# Fitting a nanobody to a YozE SAM-like domain

An aspartate in a loop is the only acidic residue of this binding site, which is otherwise built largely from helices and lined with aliphatic, aromatic and basic side chains. The target is a YozE SAM-like domain-containing protein from an Anaerolineales bacterium, and the binder is a nanobody (VHH).

Target sequence: MKFKEWLLKQKERKDSVGTLARALADVDPRKFGRDSRRRKPDEHRRWARIVTRYGTMAHVQAFNQAWREFSKTQASREKTA

Starting nanobody: QVQLQESGGGLVQAGGSLRLSCAAAGRISRLINIGWFRQAPGKEREFVGTMRWYSGTTYYADSVKGRFIISRDNAKNTVYLQMNSLKPEDTAVYYCAANRVFSFEEEYYIYWGQGTQVTVSS

Folding the sequences together gives this model.
């Protein structure tokens, strides 16, 4: 599961992760902004760059929490092969 | 590095329509949101609606949903606010504003036009 797919399921939350989910709902990381690198960065680095450049401090803090929660689901999926 | 210029304000009767224009110049490709705020006499400035520059997706305050439409002419770098079914309570100075962050909160809009007066008579 991609981070954005997971994040969109958080849109109804009333906490900071919910606020972030609603703020990023229409953001496509593949088409967003200028991409000066040809090779694909890892998903975490790509999203971190977007949120750091265009987010508020509250968005950055929420992103750190959201990524921790998402990573738990990603680790489970990687172990089920 | 972004200049915004509103036009199209004026006097209109209740139930009427008016289209505001916001011409944008400068580094507009780096904008995240461009949209509209308004300030009625004696009231705090309030959010009207905004467009995500990247996607064209629009967001509106509840008080104007279904009556106001934000659109864009990419060839002219111009954003429009089509105001329909106008009410006297829509009377205000309307500001075009833009930012470079995802937030729609007014404090994060850093580029502002001069404002254009809209007066809706009974």
């Amino acid at each position: 599961m991609k981070f954005k797919e997971w994040l969109l399921k958080q849109k109804e939350r009333k906490d900071s992760v919910g606020t972030l989910a609603r703020a990023l709902a229409d953001v496509d990381p593949r088409k967003f902004g200028r991409d000066s690198r040809r090779r694909k960065p890892d998903e975490h680095r790509r999203w971190a760059r977007i949120v750091t450049r265009y987010g508020t401090m509250a968005h950055v803090q929420a992103f750190n929490q959201a990524w921790r929660e998402f990573s738990k689901t990603q680790a489970s999926r990687e172990k089920t092969a | 590095q972004v200049q915004l210029q509103e036009s199209g304000g004026g006097l209109v009767q209740a139930g009427g329509s008016l289209r505001l224009s916001c011409a944008a110049a400068g580094r507009i490709s780096r904008l995240i949101n461009i949209g509209w705020f308004r300030q009625a006499p004696g009231k705090e400035r309030e959010f009207v609606g905004t467009m995500r520059w990247y996607s064209g997706t629009t967001y509106y305050a509840d008080s104007v949903k279904g009556r106001f439409i934000i659109s864009r002419d990419n060839a002219k770098n111009t954003v429009y606010l089509q105001m329909n079914s106008l009410k006297p309570e829509d009377t205000a100075v309307y500001y075009c504003a833009a930012n470079r962050v995802f937030s729609f909160e007014e404090e994060y809009y850093i580029y502002w036009g001069q404002g254009t007066q809209v007066t809706v008579s009974s």

Residues are numbered sequentially along each chain, not by an antibody scheme. All structures here are computed, and every verdict on binding is a prediction drawn from a modeled interface, not a measurement. Each round mutates the working design, the best nanobody so far, and is judged against it. Mutations are always in the binder and carry forward only when predicted to be advantageous.

## CDR2 and the Asp26 loop

Round 1. What does Arg52Gln, in CDR2, do to binding?

Prediction: It is tolerated, with no real change, so arginine stays. Arg52 packs against the target's Asp26, forms a salt bridge with it and hydrogen bonds to the backbone of target Ala23. Glutamine only grazes Asp26. The contacts do not explain why losing so much costs so little, but the salt bridge appears dispensable in the starting design.

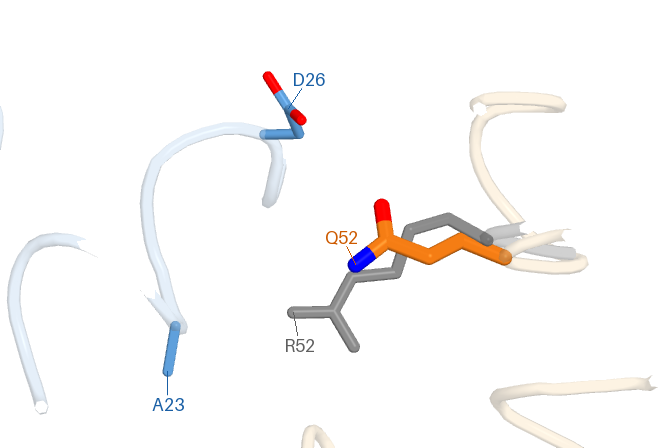
Arg52Gln beside target Ala23 and Asp26, with the old side chain in gray, the new one in orange and target residues in blue. Here and below, any dashes link polar atoms that lie close in one sampled model; some don't hold up in repeat predictions, and the text doesn't count them.

Round 2. How does the design respond to Tyr54Phe, also in CDR2?

Prediction: The mutation is strongly advantageous and enters the working design. The binder's tyrosine rests against target Phe32 alone, whereas phenylalanine also packs against target Asp26 and Val27. Removing the hydroxyl probably lets the ring settle against this largely nonpolar surface without burying a polar group.

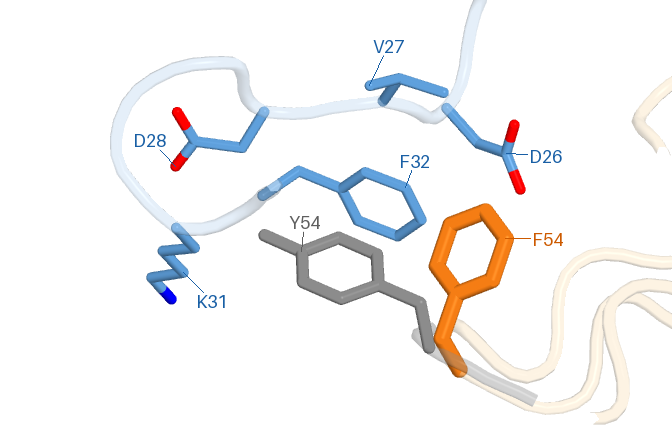
Tyr54Phe with target Asp26, Val27, Asp28, Lys31 and Phe32.

Round 3. What follows from Arg52Leu?

Prediction: It is severely damaging. Arginine's bonds to target Ala23 and Asp26 are impossible for leucine, and the complex no longer has a reliable modeled arrangement. Glutamine was tolerated, albeit before Tyr54Phe, so a flexible hydrogen-bond donor may matter more here than the charge itself.

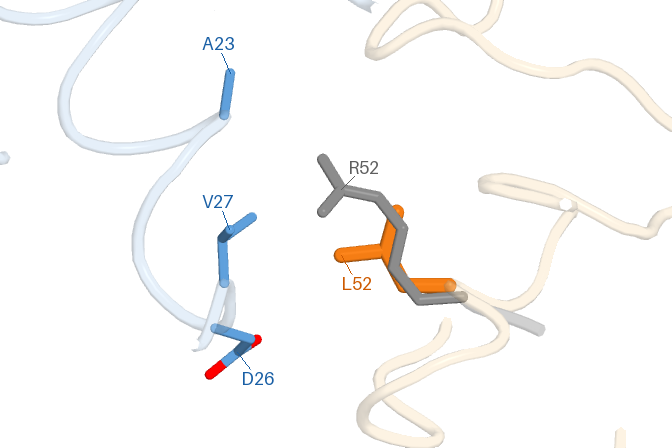
Arg52Leu with target Ala23, Asp26 and Val27.

## Polar positions across the three CDRs

Round 4. Does Ser103Thr, in CDR3, make a difference?

Prediction: This change is tolerated but brings no gain, and serine remains. Ser103 skims the target's Thr56 and His59, while threonine, with its extra methyl group, packs against Thr56. That small peripheral contact seems to count for little.

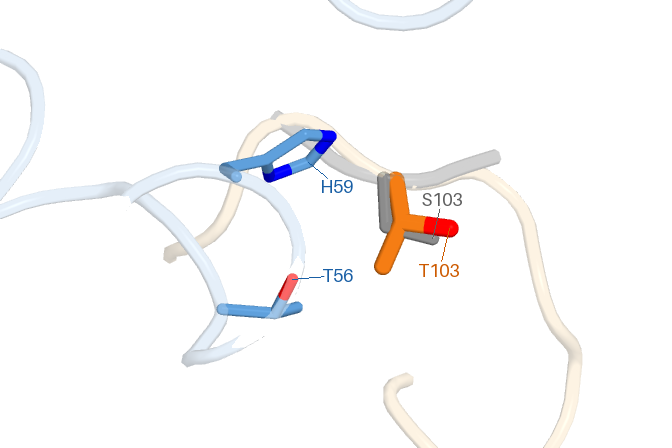
Ser103Thr near target Thr56 and His59.

Round 5. What happens with Arg30Gln + Arg52Glu, in CDR1 and CDR2?

Prediction: Together they are severely damaging. Binder Arg30 lies near the like-charged target Arg53, and binder Arg52 pairs with target Asp26. After the changes, the nanobody cannot be placed on the target with confidence. Repulsion between glutamate and Asp26 is a plausible cause, though the two mutations are not separated here.

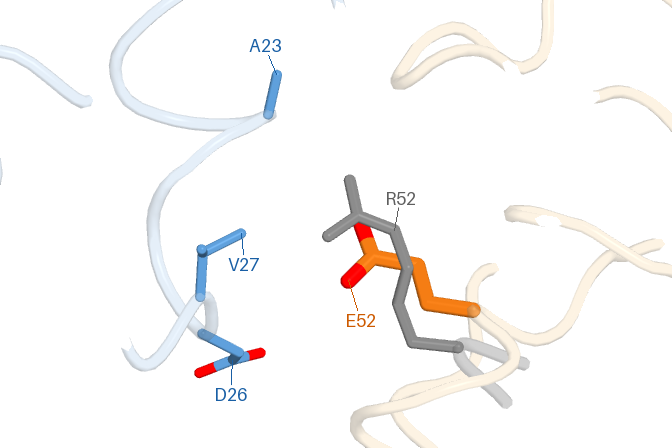
Arg52Glu with target Ala23, Asp26 and Val27.

Round 6. How does Ser55Tyr, in CDR2, fare?

Prediction: It is damaging. Serine packs against target Asp26 and hydrogen bonds to it. Tyrosine gives up that bond, packs against target Asp26, Val27 and Lys31, and bonds to the backbone of target Asp28. Meanwhile, binder Phe54 loses its contacts with Asp26 and Val27, suggesting that the large ring makes its new contacts at its neighbor's expense.

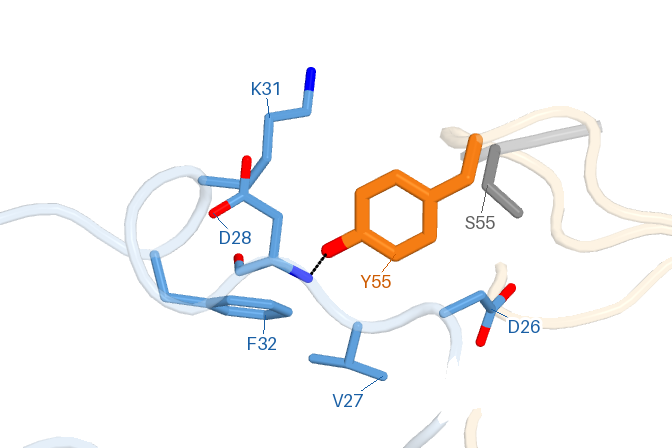
Ser55Tyr with target Asp26, Val27, Asp28, Lys31 and Phe32.

Round 7. What is the effect of Arg30Ser, in CDR1?

Prediction: Binding is essentially unchanged, so the mutation is tolerated but not kept. Serine removes the positive charge near target Arg53 and makes no lasting contact of its own. Any repulsion between the arginines is probably weak. The result also points toward Arg52Glu as the likelier problem in round 5.

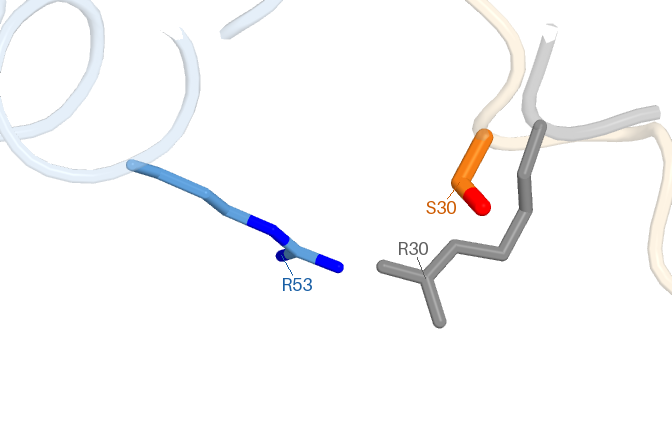
Arg30Ser near target Arg53.

Round 8. What comes of Ser55Lys + Arg100Asn, in CDR2 and CDR3?

Prediction: The pair is severely damaging. Lysine still packs against target Asp26, but it loses serine's hydrogen bond and forms no salt bridge despite its charge. Binder Thr57 gains a hydrogen bond to Asp26, and position 100 only brushes target Tyr54 before and after. The result fits a preference for a small polar residue at 55, although either mutation could be responsible.

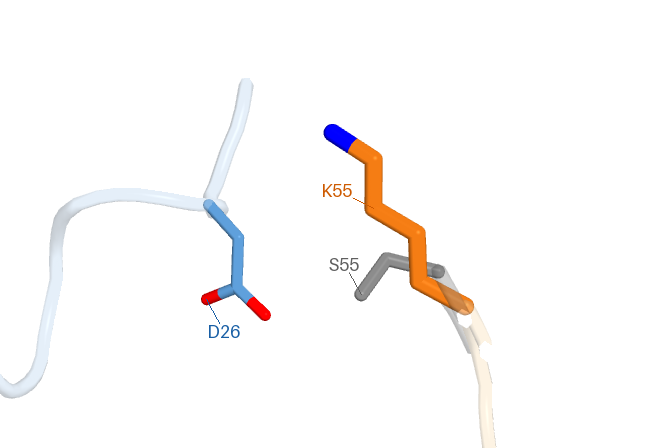
Ser55Lys beside target Asp26.

## CDR1 against the target's Phe32 and Tyr54

Round 9. How does Ile32Met, in CDR1, affect the interface?

Prediction: It proves severely damaging. Methionine packs against the target's Phe32 and Tyr54, just as isoleucine does. Elsewhere, binder Ser55 and Thr57 stop packing against target Asp26, while binder Phe102 gains contact with target Gly55. Isoleucine's branched shape may help seat the whole nanobody, but these shifts only partly explain so large an effect.

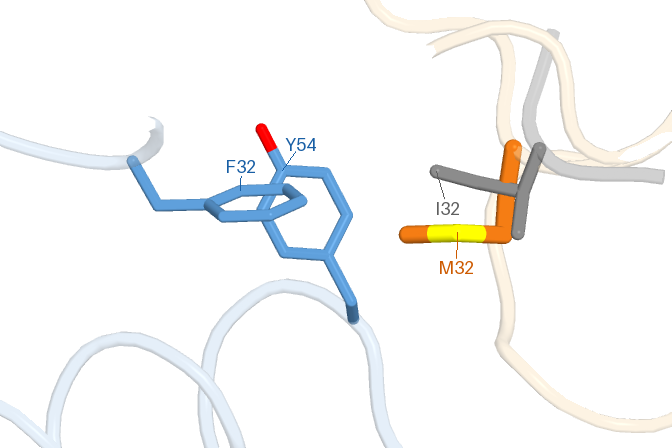
Ile32Met against target Phe32 and Tyr54.

Round 10. And what about Ile32Pro?

Prediction: The substitution is severely damaging. Proline keeps the contact with target Tyr54 but loses target Phe32, and new packing between binder Val101 and target Thr56 does not compensate. Proline is short and restricts the backbone. Together with methionine, it suggests that this position needs a particular shape as well as hydrophobicity.

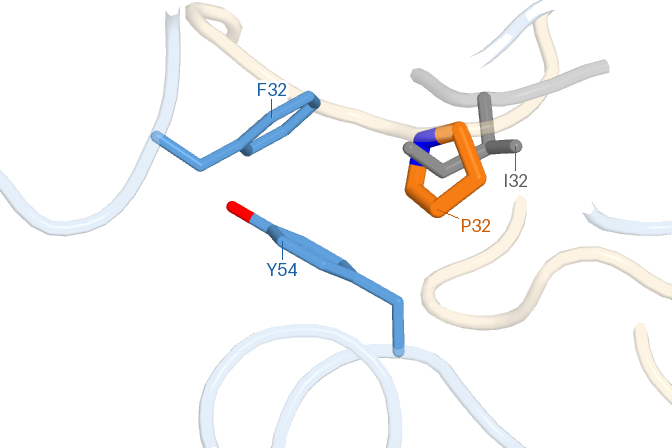
Ile32Pro with target Phe32 and Tyr54.

## CDR3 and CDR2 on either side of the site

Round 11. What does Phe104Ile, in CDR3, do?

Prediction: It is advantageous and joins the working design. Neither side chain touches the target consistently, but binder Thr57 gains a hydrogen bond to target Asp26. The benefit is presumably indirect, perhaps through loop shape. That same bond appeared in round 8, so it is not a sufficient explanation.

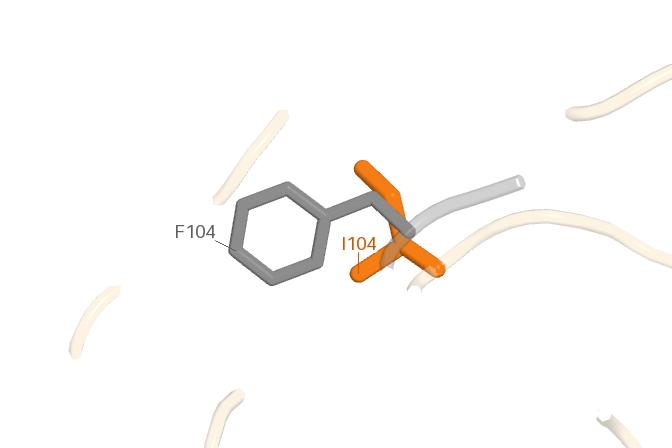
Phe104Ile, with no target residue close enough to be drawn.

Round 12. What is the consequence of Phe102Tyr, in CDR3?

Prediction: The added hydroxyl is severely damaging. Phe102 nestles among the target's Leu24, Val27, Phe32, Ile50 and Tyr54, and its backbone hydrogen bonds to that of target Tyr54. With tyrosine, no dependable binding geometry emerges. This hydrophobic pocket probably lacks either the room or a bonding partner for the hydroxyl.

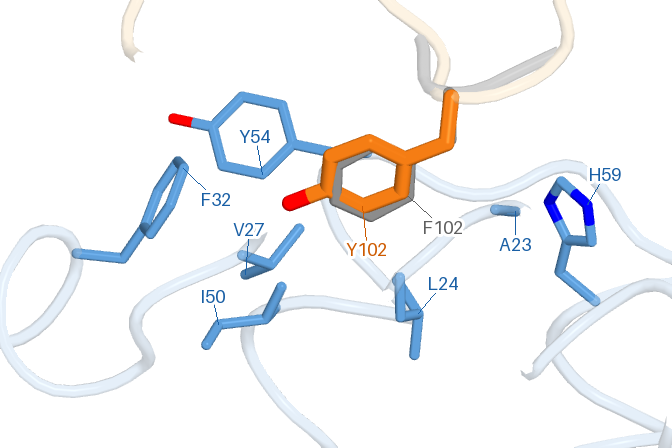
Phe102Tyr with target Ala23, Leu24, Val27, Phe32, Ile50, Tyr54 and His59.

Round 13. How does Arg52Tyr + Tyr108Ile, in CDR2 and CDR3, turn out?

Prediction: The combination is severely damaging. It replaces both the arginine that bonds to target Ala23 and Asp26 and the ring that packs against target Thr56, leaving the nanobody's placement uncertain. A rigid aromatic may be a poor substitute for a flexible donor at 52, but the blame cannot be divided between the mutations.

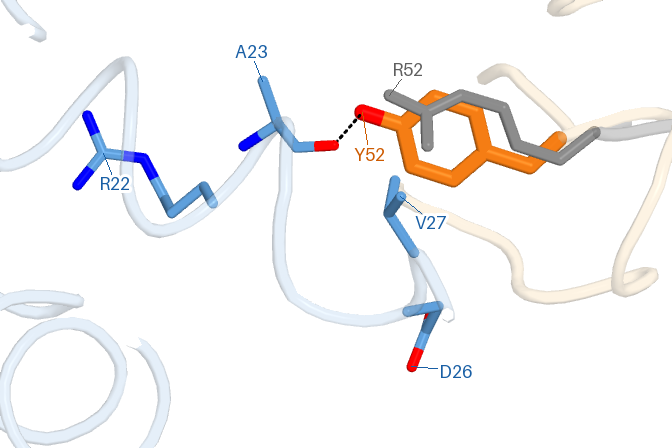
Arg52Tyr with target Arg22, Ala23, Asp26 and Val27.

Round 14. What results from Tyr59Trp + Val101Asn, in CDR2 and CDR3?

Prediction: The pair is advantageous, and both mutations carry forward. Binder Tyr59, initially hydrogen bonded to target Asp26, by now only grazes it and target Arg22, and tryptophan makes no persistent contact. At 101, valine's packing against target Tyr54 gives way to asparagine packing against target Gly55 and hydrogen bonding to its backbone. Glycine leaves its backbone accessible, which should suit an amide, though neither mutation is tested alone.

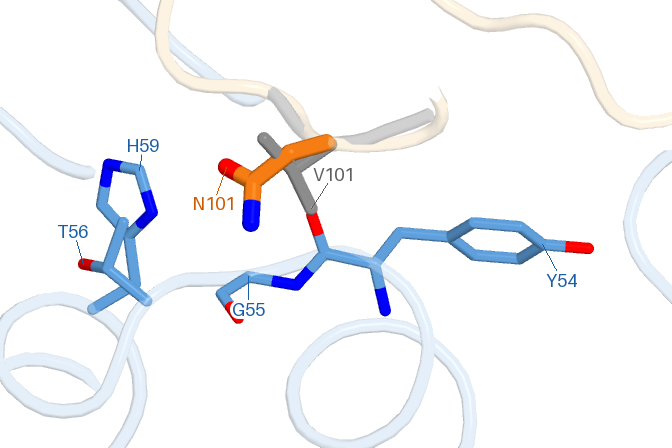
Val101Asn with target Tyr54, Gly55, Thr56 and His59.

Round 15. How does Phe102Tyr behave in this updated design?

Prediction: Once again it is severely damaging. Phenylalanine fills the same pocket and keeps its backbone bond to target Tyr54, while the tyrosine variant yields no trustworthy complex. The repeat suggests that the restriction comes from the pocket itself.

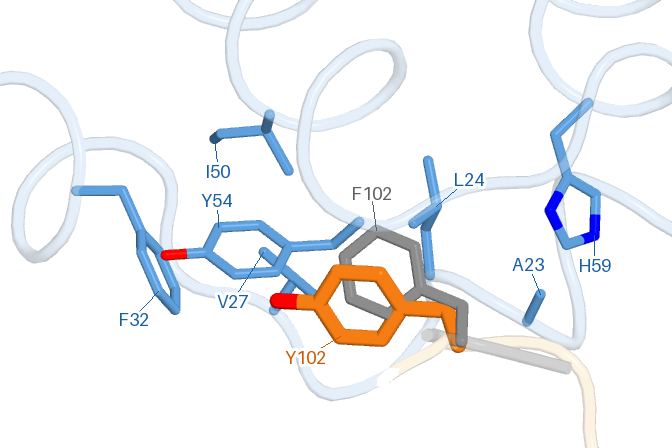
Phe102Tyr in the updated design, with target Ala23, Leu24, Val27, Phe32, Ile50, Tyr54 and His59.

Round 16. What happens on making Asn101Tyr?

Prediction: This mutation is damaging. Asparagine's packing and hydrogen bond at target Gly55 disappear, and tyrosine makes only glancing contact with target Tyr54 and Gly55. The ring seems too bulky to bring a polar group to the same spot.

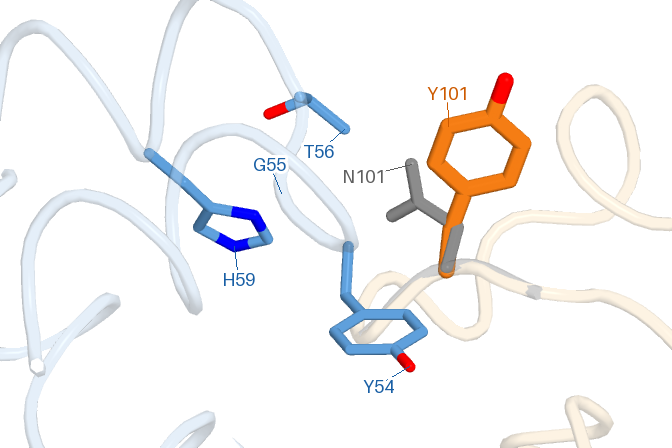
Asn101Tyr with target Tyr54, Gly55, Thr56 and His59.

Round 17. How does the smaller residue in Asn101Ser compare?

Prediction: Serine is damaging too. It hydrogen bonds to the backbone of target Tyr54 instead of Gly55 and loses the packing against Gly55. Asparagine apparently has the length and geometry to bond and pack at once.

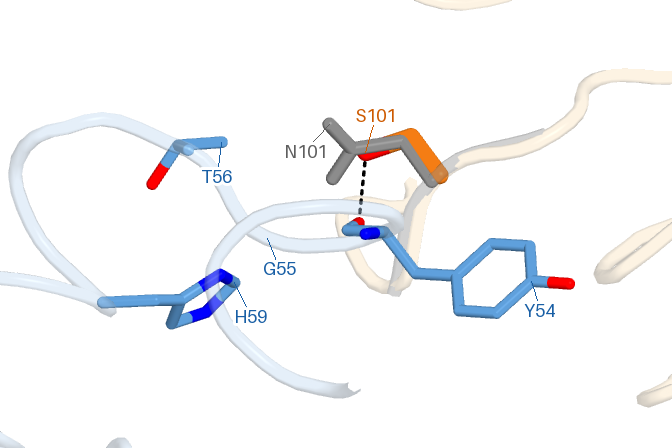
Asn101Ser with target Tyr54, Gly55, Thr56 and His59.

Round 18. What does Phe54Met, in CDR2, change?

Prediction: The effect is damaging, and phenylalanine stays. Methionine keeps target Phe32 and reaches target Lys31, but it lets go of target Asp26 and Val27. Binder Thr57 also loses its hydrogen bond to Asp26. A flat nonpolar ring probably covers this patch better than a flexible chain does.

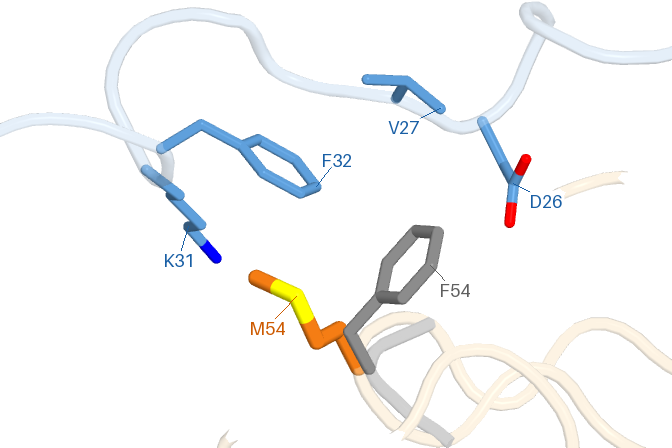
Phe54Met with target Asp26, Val27, Lys31 and Phe32.

## The whole interface

The best design overall carries Tyr54Phe + Tyr59Trp + Val101Asn + Phe104Ile. It is predicted to bind far better than the starting nanobody, and its interface is modeled with confidence.

Final nanobody: QVQLQESGGGLVQAGGSLRLSCAAAGRISRLINIGWFRQAPGKEREFVGTMRWFSGTTWYADSVKGRFIISRDNAKNTVYLQMNSLKPEDTAVYYCAANRNFSIEEEYYIYWGQGTQVTVSS

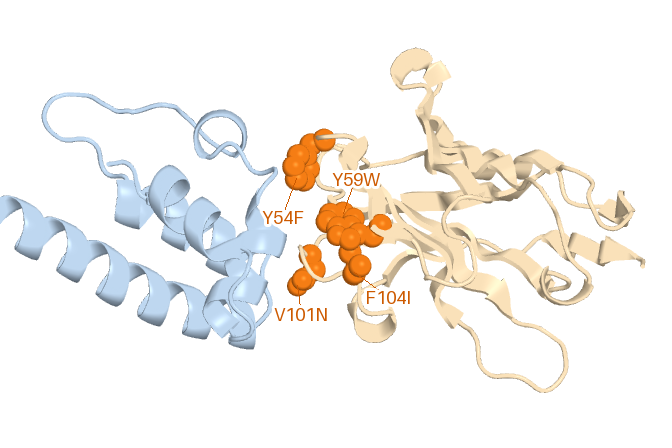
The final complex, with the target in pale blue, the binder in pale orange and the side chains that differ from the start as orange spheres.

## What this target wants

The predictions favor a closely fitted hydrophobic core. Binder Phe102 fills the pocket formed by target Leu24, Val27, Phe32, Ile50 and Tyr54. Binder Phe54 lies across target Asp26, Val27 and Phe32, and the branched binder Ile32 meets target Phe32 and Tyr54. Tyrosine at binder position 54 or 102, methionine at 32 or 54, and proline at 32 are all disfavored.

Around that core, the predictions favor precisely placed polar groups. Target Asp26 is held by binder Arg52, Ser55 and Thr57. Position 52 appears to need a flexible donor, with glutamine tolerated in the starting design and leucine best avoided, while 55 seems to suit a small hydroxyl side chain. Glutamate or tyrosine at 52 and lysine at 55 are suspect, though each was tried only alongside another mutation. At binder position 101, asparagine suits the backbone of target Gly55 better than serine or tyrosine does.

At the edges, binder Tyr108 packs against target Thr56, but its contribution is not isolated, and binder positions 30 and 103 show some latitude. Away from direct contact, the predictions favor isoleucine over phenylalanine at binder position 104.